# Mutations at a minibinder interface with a WXG100 protein

Target, a Streptomyces WXG100 family type VII secretion protein: MSFRMETQELENDIEDLDTANRSMVDALNAMKDDLAPLLRSTRGTTADAWNEVQRNLDNQIHALNSSHSQGVNVLREIRETMLLADRNGGNQVHGG

Starting minibinder: NIILLLSEEFLKEFAENFKETVKILLEAGLEDEIPPQLKALKRIKNRLEKMLEYLKDDPDSEEYKAAESAIKILEIAINIMEEELEEYEEEED

Predicted complex (target, then binder):
Amino acid sequence: MSFRMETQELENDIEDLDTANRSMVDALNAMKDDLAPLLRSTRGTTADAWNEVQRNLDNQIHALNSSHSQGVNVLREIRETMLLADRNGGNQVHGG
Amino acid sequence: NIILLLSEEFLKEFAENFKETVKILLEAGLEDEIPPQLKALKRIKNRLEKMLEYLKDDPDSEEYKAAESAIKILEIAINIMEEELEEYEEEED
């Protein structure tokens, strides 16, 4: 498989990662929503304790979402760098 | 510009944060979300390794350095996901 084909297939792999990342974030948000009624109904739980648990979950989900987005963006920038390198290398046509 | 210096402190913080994320997913019963992500990370790592082979005569190039740094981060993430998933499955037995 050529360098150009590897660069093209890399985009497909990045798209798959992006899809998996979004599914994971969506699943975490769904879990948070499912837990909210249970945490509120727990006897002895104060409003401050509930707010802290929810804030910690929100912080983790936001950190994950930001990290996933940055990772995908970095990989796409790497792919663009590879495409430019391939184009510059393609200007040198020599048989080995 | 893409991948800067990978300090020991950055890699340690990344590994700790990523491990906590994987544990949260497993504790939430979302282990089914891990295999698609792990598969994509492995494919990306393998592809970047093949591309490094094409670039090996220019190890100072921007594209070589960026790919090398990404491979290191991907390897850390893959190893964490595999280790945590394996430990999770052993505890179920």

The site was largely helical. Binder helix 2 lay along the target from Met1 to Leu28, across acidic and hydrophobic side chains. Helix 1 approached target Met31 and Gln60, and helix 3 faced target Ile78 to Ala85. All structures and binding outcomes described here were computed, not measured.

## Helices 2 and 3

The first mutant combined R47K and Y54F in helix 2. Binder Arg47 had formed salt bridges with target Glu6 and Asp13, and Tyr54 had hydrogen-bonded to the target's Met1 backbone. Predicted binding was much weaker. Lysine kept both bridges, while phenylalanine lost the hydrogen bond. That loss, or the absence of arginine's broad guanidinium group, may have been responsible.

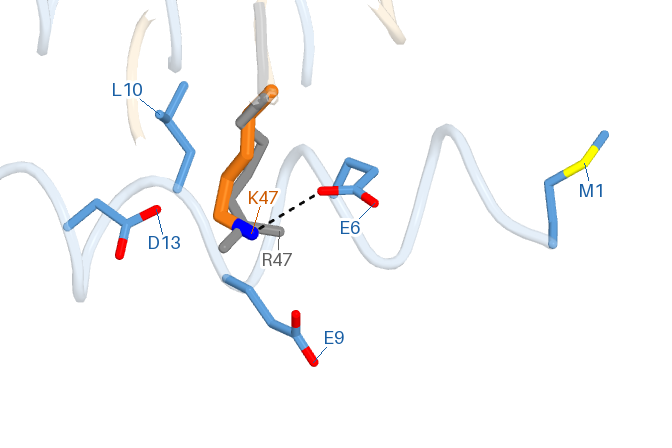
R47K near target Glu6, Glu9 and Asp13, with the old side chain gray, the new one orange and target residues blue. The close-ups each come from a single predicted structure, whose polar contacts are dashed; the text follows the consensus of the predictions, so the two can differ.

I44V and E63M altered binder Ile44, which lay against target Leu10, Asp13, Ile14, Leu17 and Leu75, and Glu63, which touched target Met82 and Ala85. This mutant came out behind in the prediction. Valine no longer reached Leu10 or Ile14, and methionine lost Ala85, suggesting poorer packing at either site.

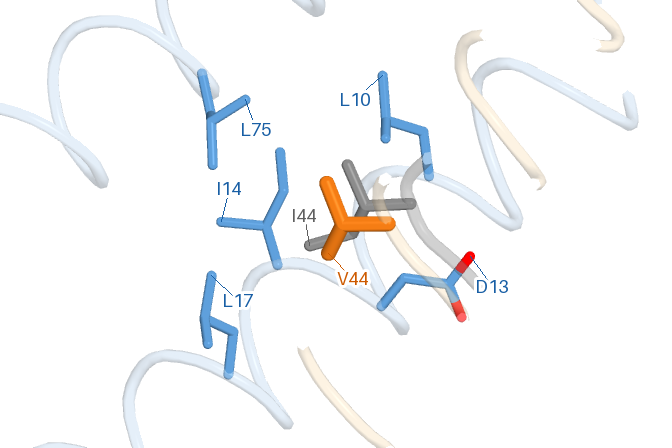
I44V with target Leu10, Ile14, Leu17 and Leu75.

L48V, at a leucine that grazed target Leu10, Leu75 and Ile78, was paired with E63A. The pair was inferior by the score. Valine settled against Leu10 alone and alanine against Met82 alone, so the smaller side chains may have left gaps.

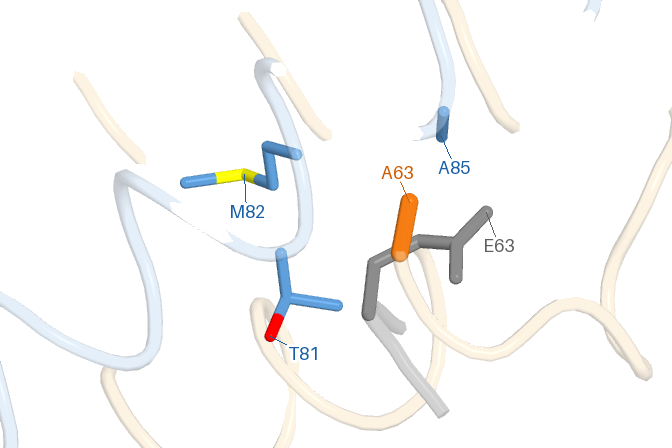
E63A beside target Thr81, Met82 and Ala85.

## Helix 1 and its neighbors

I24F replaced a binder residue touching target Gln60, and E33N replaced one that hydrogen-bonded to target Ser23 and contacted Met24 and Ala27. The mutant was predicted to bind better and became the best design so far. Phe24 added target Leu28 and Leu57, Asn33 retained only Met24, and binder Gln37 gained a hydrogen bond to target His68. The ring may have buried more hydrophobic surface, but neither mutation was tested alone.

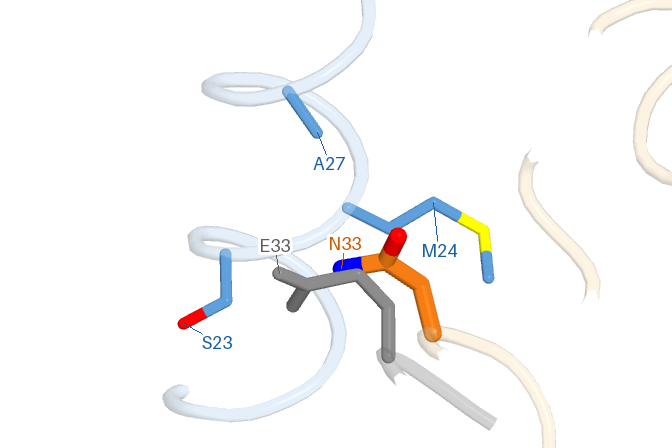
E33N with target Ser23, Met24 and Ala27.

I2M changed a loop residue then lacking any stable target contact, and L25S changed one resting on target Met24. Predicted binding was essentially unchanged. Methionine brushed target Glu77 and serine still reached Met24, suggesting that neither original side chain was essential.

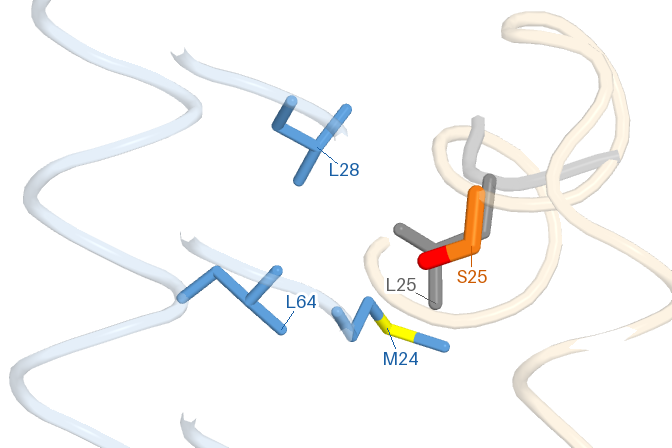
L25S near target Met24, Leu28 and Leu64.

## The acidic face and adjoining contacts

A40I, at an alanine against target Asp16 and Leu17, was combined with R47K at the arginine bridging target Glu6 and Asp13. The result was expected to be a far weaker binder. Isoleucine kept alanine's partners, while lysine bridged Glu9 and Asp13 but lost Glu6. Both R47K mutants had now fared badly, suggesting that positive charge alone could not replace arginine.

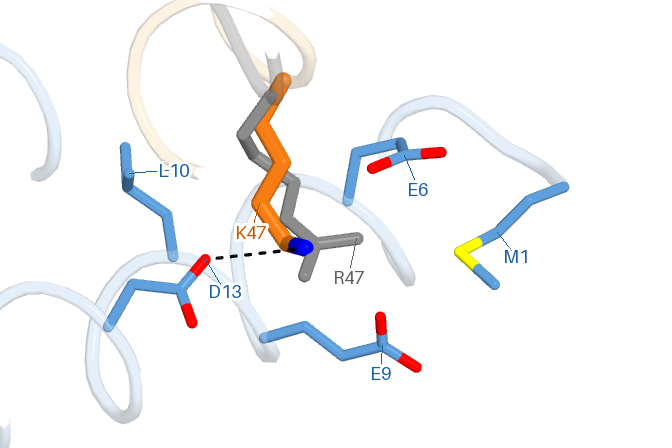
R47K among target Glu6, Glu9, Leu10 and Asp13.

R43I replaced an arginine salt-bridged to target Asp13 and Asp16, while E63D shortened the glutamate beside target Met82 and Ala85. The mutant was predicted to bind worse. Ile43 merely touched Asp13, and Asp63 traded Ala85 for Thr81. A hydrophobic group beside acidic residues may have been unfavorable, although the position 63 change could also have contributed.

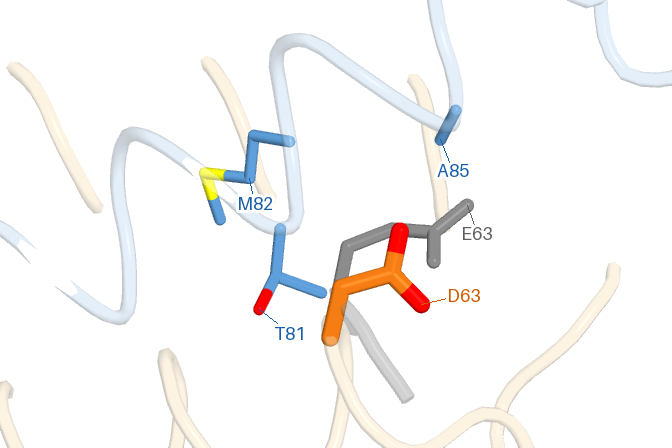
E63D facing target Thr81, Met82 and Ala85.

R43A changed the same arginine, together with M51Q at a methionine nestled among target Phe3, Glu6, Thr7 and Met82. The prediction was about level with the best design so far. Ala43 formed no salt bridges, and Gln51 kept methionine's neighbors, now hydrogen-bonding to Thr7. Arg43's bridges thus appeared dispensable, unless the new bond compensated.

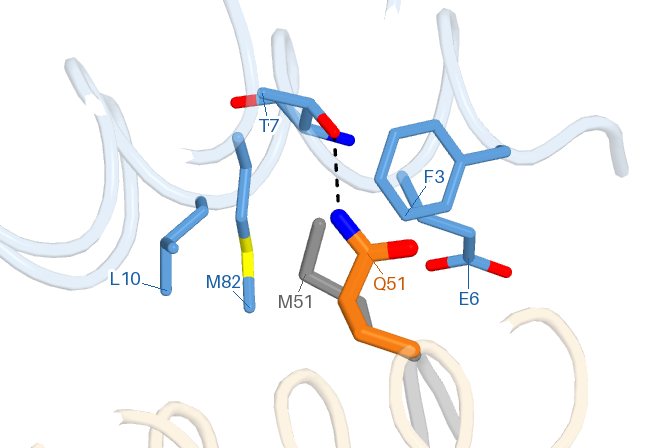
M51Q with target Phe3, Glu6, Thr7 and Met82.

## The flanking helices

F24M and A28D altered binder Phe24, against target Leu28, Leu57 and Gln60, and Ala28, against target Met31. By the score, little changed. Methionine only skimmed Gln60, but aspartate hydrogen-bonded to it, possibly offsetting the lost packing.

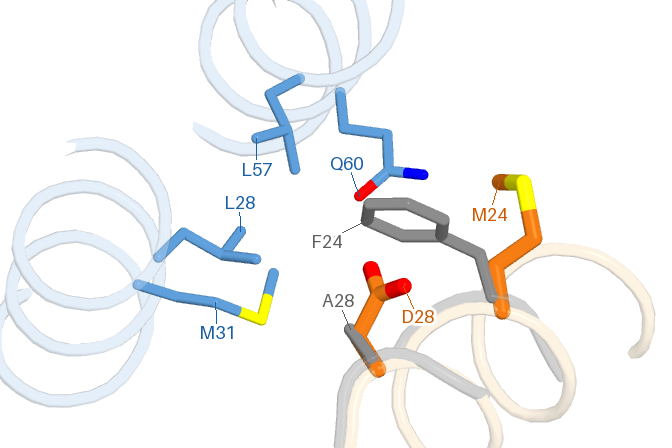
F24M and A28D with target Leu28, Met31, Leu57 and Gln60.

R43N again replaced the arginine paired with target Asp13 and Asp16, and A66E enlarged a helix 3 residue that scarcely reached target Ile78. This mutant came out ahead in the prediction, and both mutations were carried forward. Asn43 touched Asp13, Glu66 lay against Ile78 and hydrogen-bonded to Thr81, and binder Glu62 also met Thr81. Firmer anchoring of helix 3 was a plausible cause, though it was not separated from R43N.

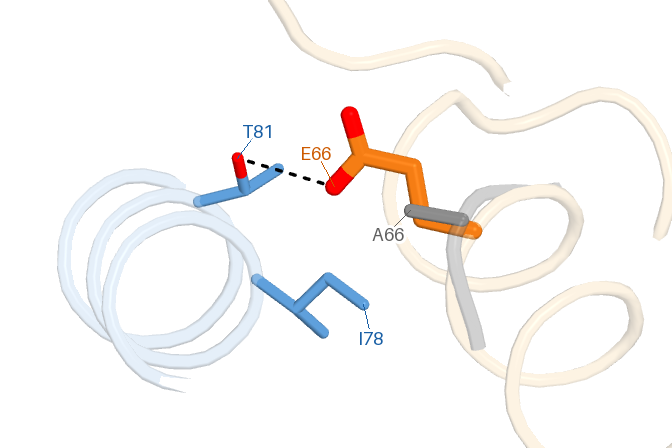
A66E beside target Ile78 and Thr81.

A28S, at the contact with target Met31, was paired with E62Q, at the contact with target Thr81. The mutant was expected to bind about equally well. Serine lightly touched target Leu28 and Met31, and glutamine stayed on Thr81, suggesting that this contact needed no charge.

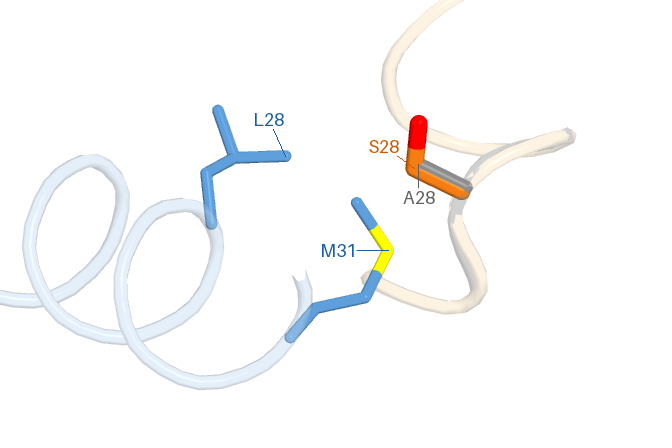
A28S near target Leu28 and Met31.

A28S was next combined with D58E, in a binder loop with no persistent target contact. Predicted binding again held steady. Serine remained against target Met31 and Glu58 found no stable partner, leaving the interface much as before.

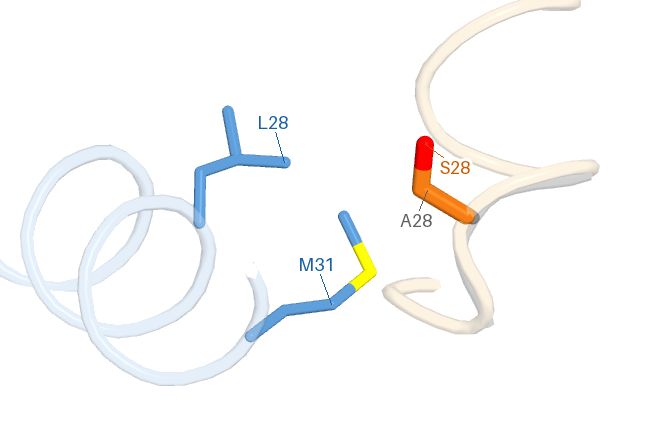
A28S with target Leu28 and Met31.

## Around the target's amino terminus

R47S and Y54R replaced the arginine bridging target Glu6 and Asp13 and the tyrosine contacting target Met1, Ser2 and Phe3. The mutant fell far behind in the prediction. Ser47 hydrogen-bonded to Asp13, while Arg54 kept the Met1 backbone bond and bridged Glu6. Binder Met51 and Leu55 both lost target Phe3. The relocated arginine apparently could not make up for the lost bridges and packing.

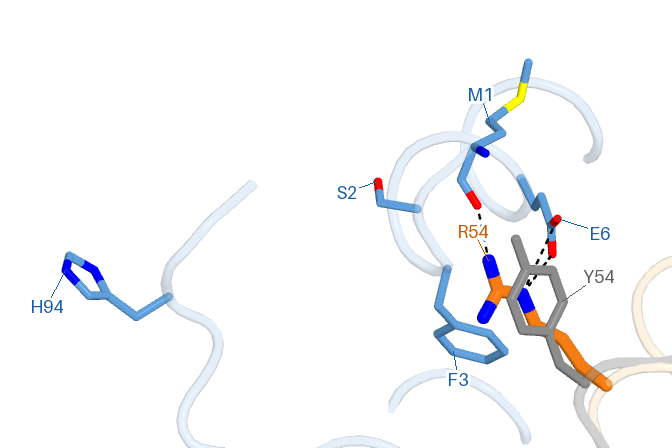
Y54R with target Met1, Ser2, Phe3 and Glu6.

Y54M changed that tyrosine again, alongside E63P at a glutamate then touching only target Ala85. The two designs were comparable by the score. Met54 lost the backbone bond but contacted target Ser2, Phe3 and Glu6, and proline met Thr81, Met82 and Ala85. The bond therefore seemed nonessential, pointing toward R47K as the first mutant's main liability.

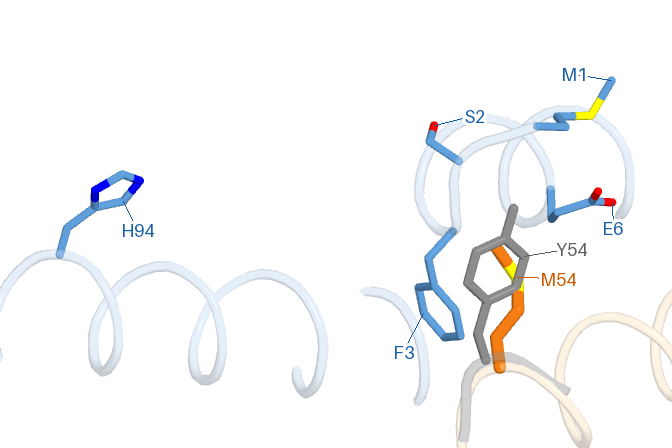
Y54M beside target Ser2, Phe3 and Glu6.

A28S, next to target Met31, returned with M51L, at the methionine among target Phe3, Glu6, Thr7 and Met82. Predicted binding was similar. Serine kept its contact and leucine lost only Thr7, so a comparably sized side chain seemed sufficient.

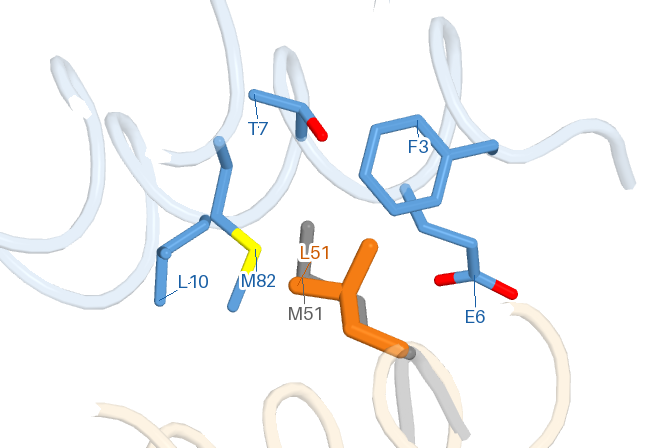
M51L among target Phe3, Glu6, Thr7 and Met82.

R47L replaced the arginine paired with target Glu6 and Asp13, and A70G trimmed a helix 3 alanine at the edge of target Ile78. The mutant was far inferior by the score. No reliable binding arrangement emerged, so its contacts could not be assessed. Leucine cannot form salt bridges, and glycine may also have destabilized the helix.

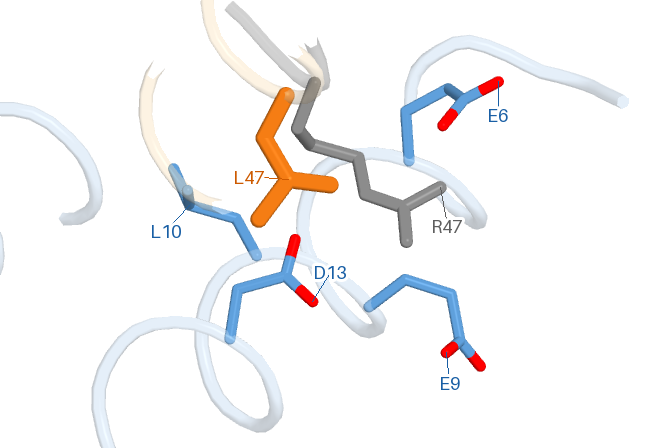
R47L overlaid on the earlier design's pose, with target Glu6, Glu9, Leu10 and Asp13.

L30W and Y54W enlarged binder Leu30, against target Ala27 and Leu28, and Tyr54, against target Met1, Ser2 and Phe3. The mutant was predicted to bind much worse. Trp30 added target Met31, and Trp54 added Glu6 but lost the backbone bond. Binder Lys50 lost Glu6. The contacts did not explain so large a drop, though either bulky ring may have fitted poorly.

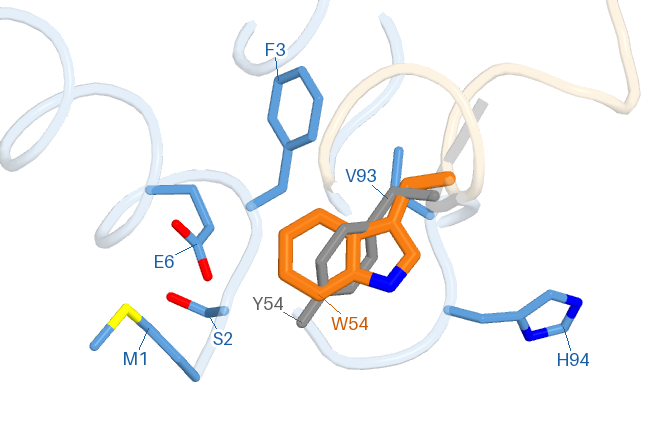
Y54W with target Met1, Ser2, Phe3 and Glu6.

## The interface as a whole

The best design overall carried I24F, E33N, R43N and A66E. It was predicted to bind better than the starting design, with a confidently modelled interface.

Final minibinder: NIILLLSEEFLKEFAENFKETVKFLLEAGLEDNIPPQLKALKNIKNRLEKMLEYLKDDPDSEEYKEAESAIKILEIAINIMEEELEEYEEEED

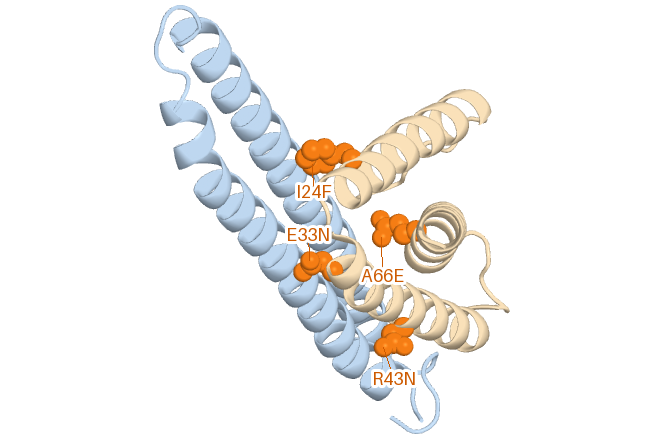
The final complex, with the target pale blue, the binder pale orange and side chains differing from the start as orange spheres.

The predictions most consistently favored arginine at binder position 47, bridging target Glu6 and Asp13. Every mutant replacing it fared far worse, although each carried a second mutation. They also favored retaining Ile44 against target Ile14, Leu17 and Leu75, and medium or long side chains around target Phe3: methionine, leucine or glutamine at 51, and tyrosine or methionine at 54.

On the flanks, the favored pairs were Phe24 with Asn33, near target Leu28 and Met24, and Asn43 with Glu66, the latter reaching target Ile78 and Thr81. Position 43 did not appear to need a positive charge, and positions 2, 25, 28, 58 and 62 tolerated the changes tried. The predictions argued against paired tryptophans at 30 and 54 and, less certainly, against shrinking 44 or 48 or placing methionine, alanine or aspartate at 63.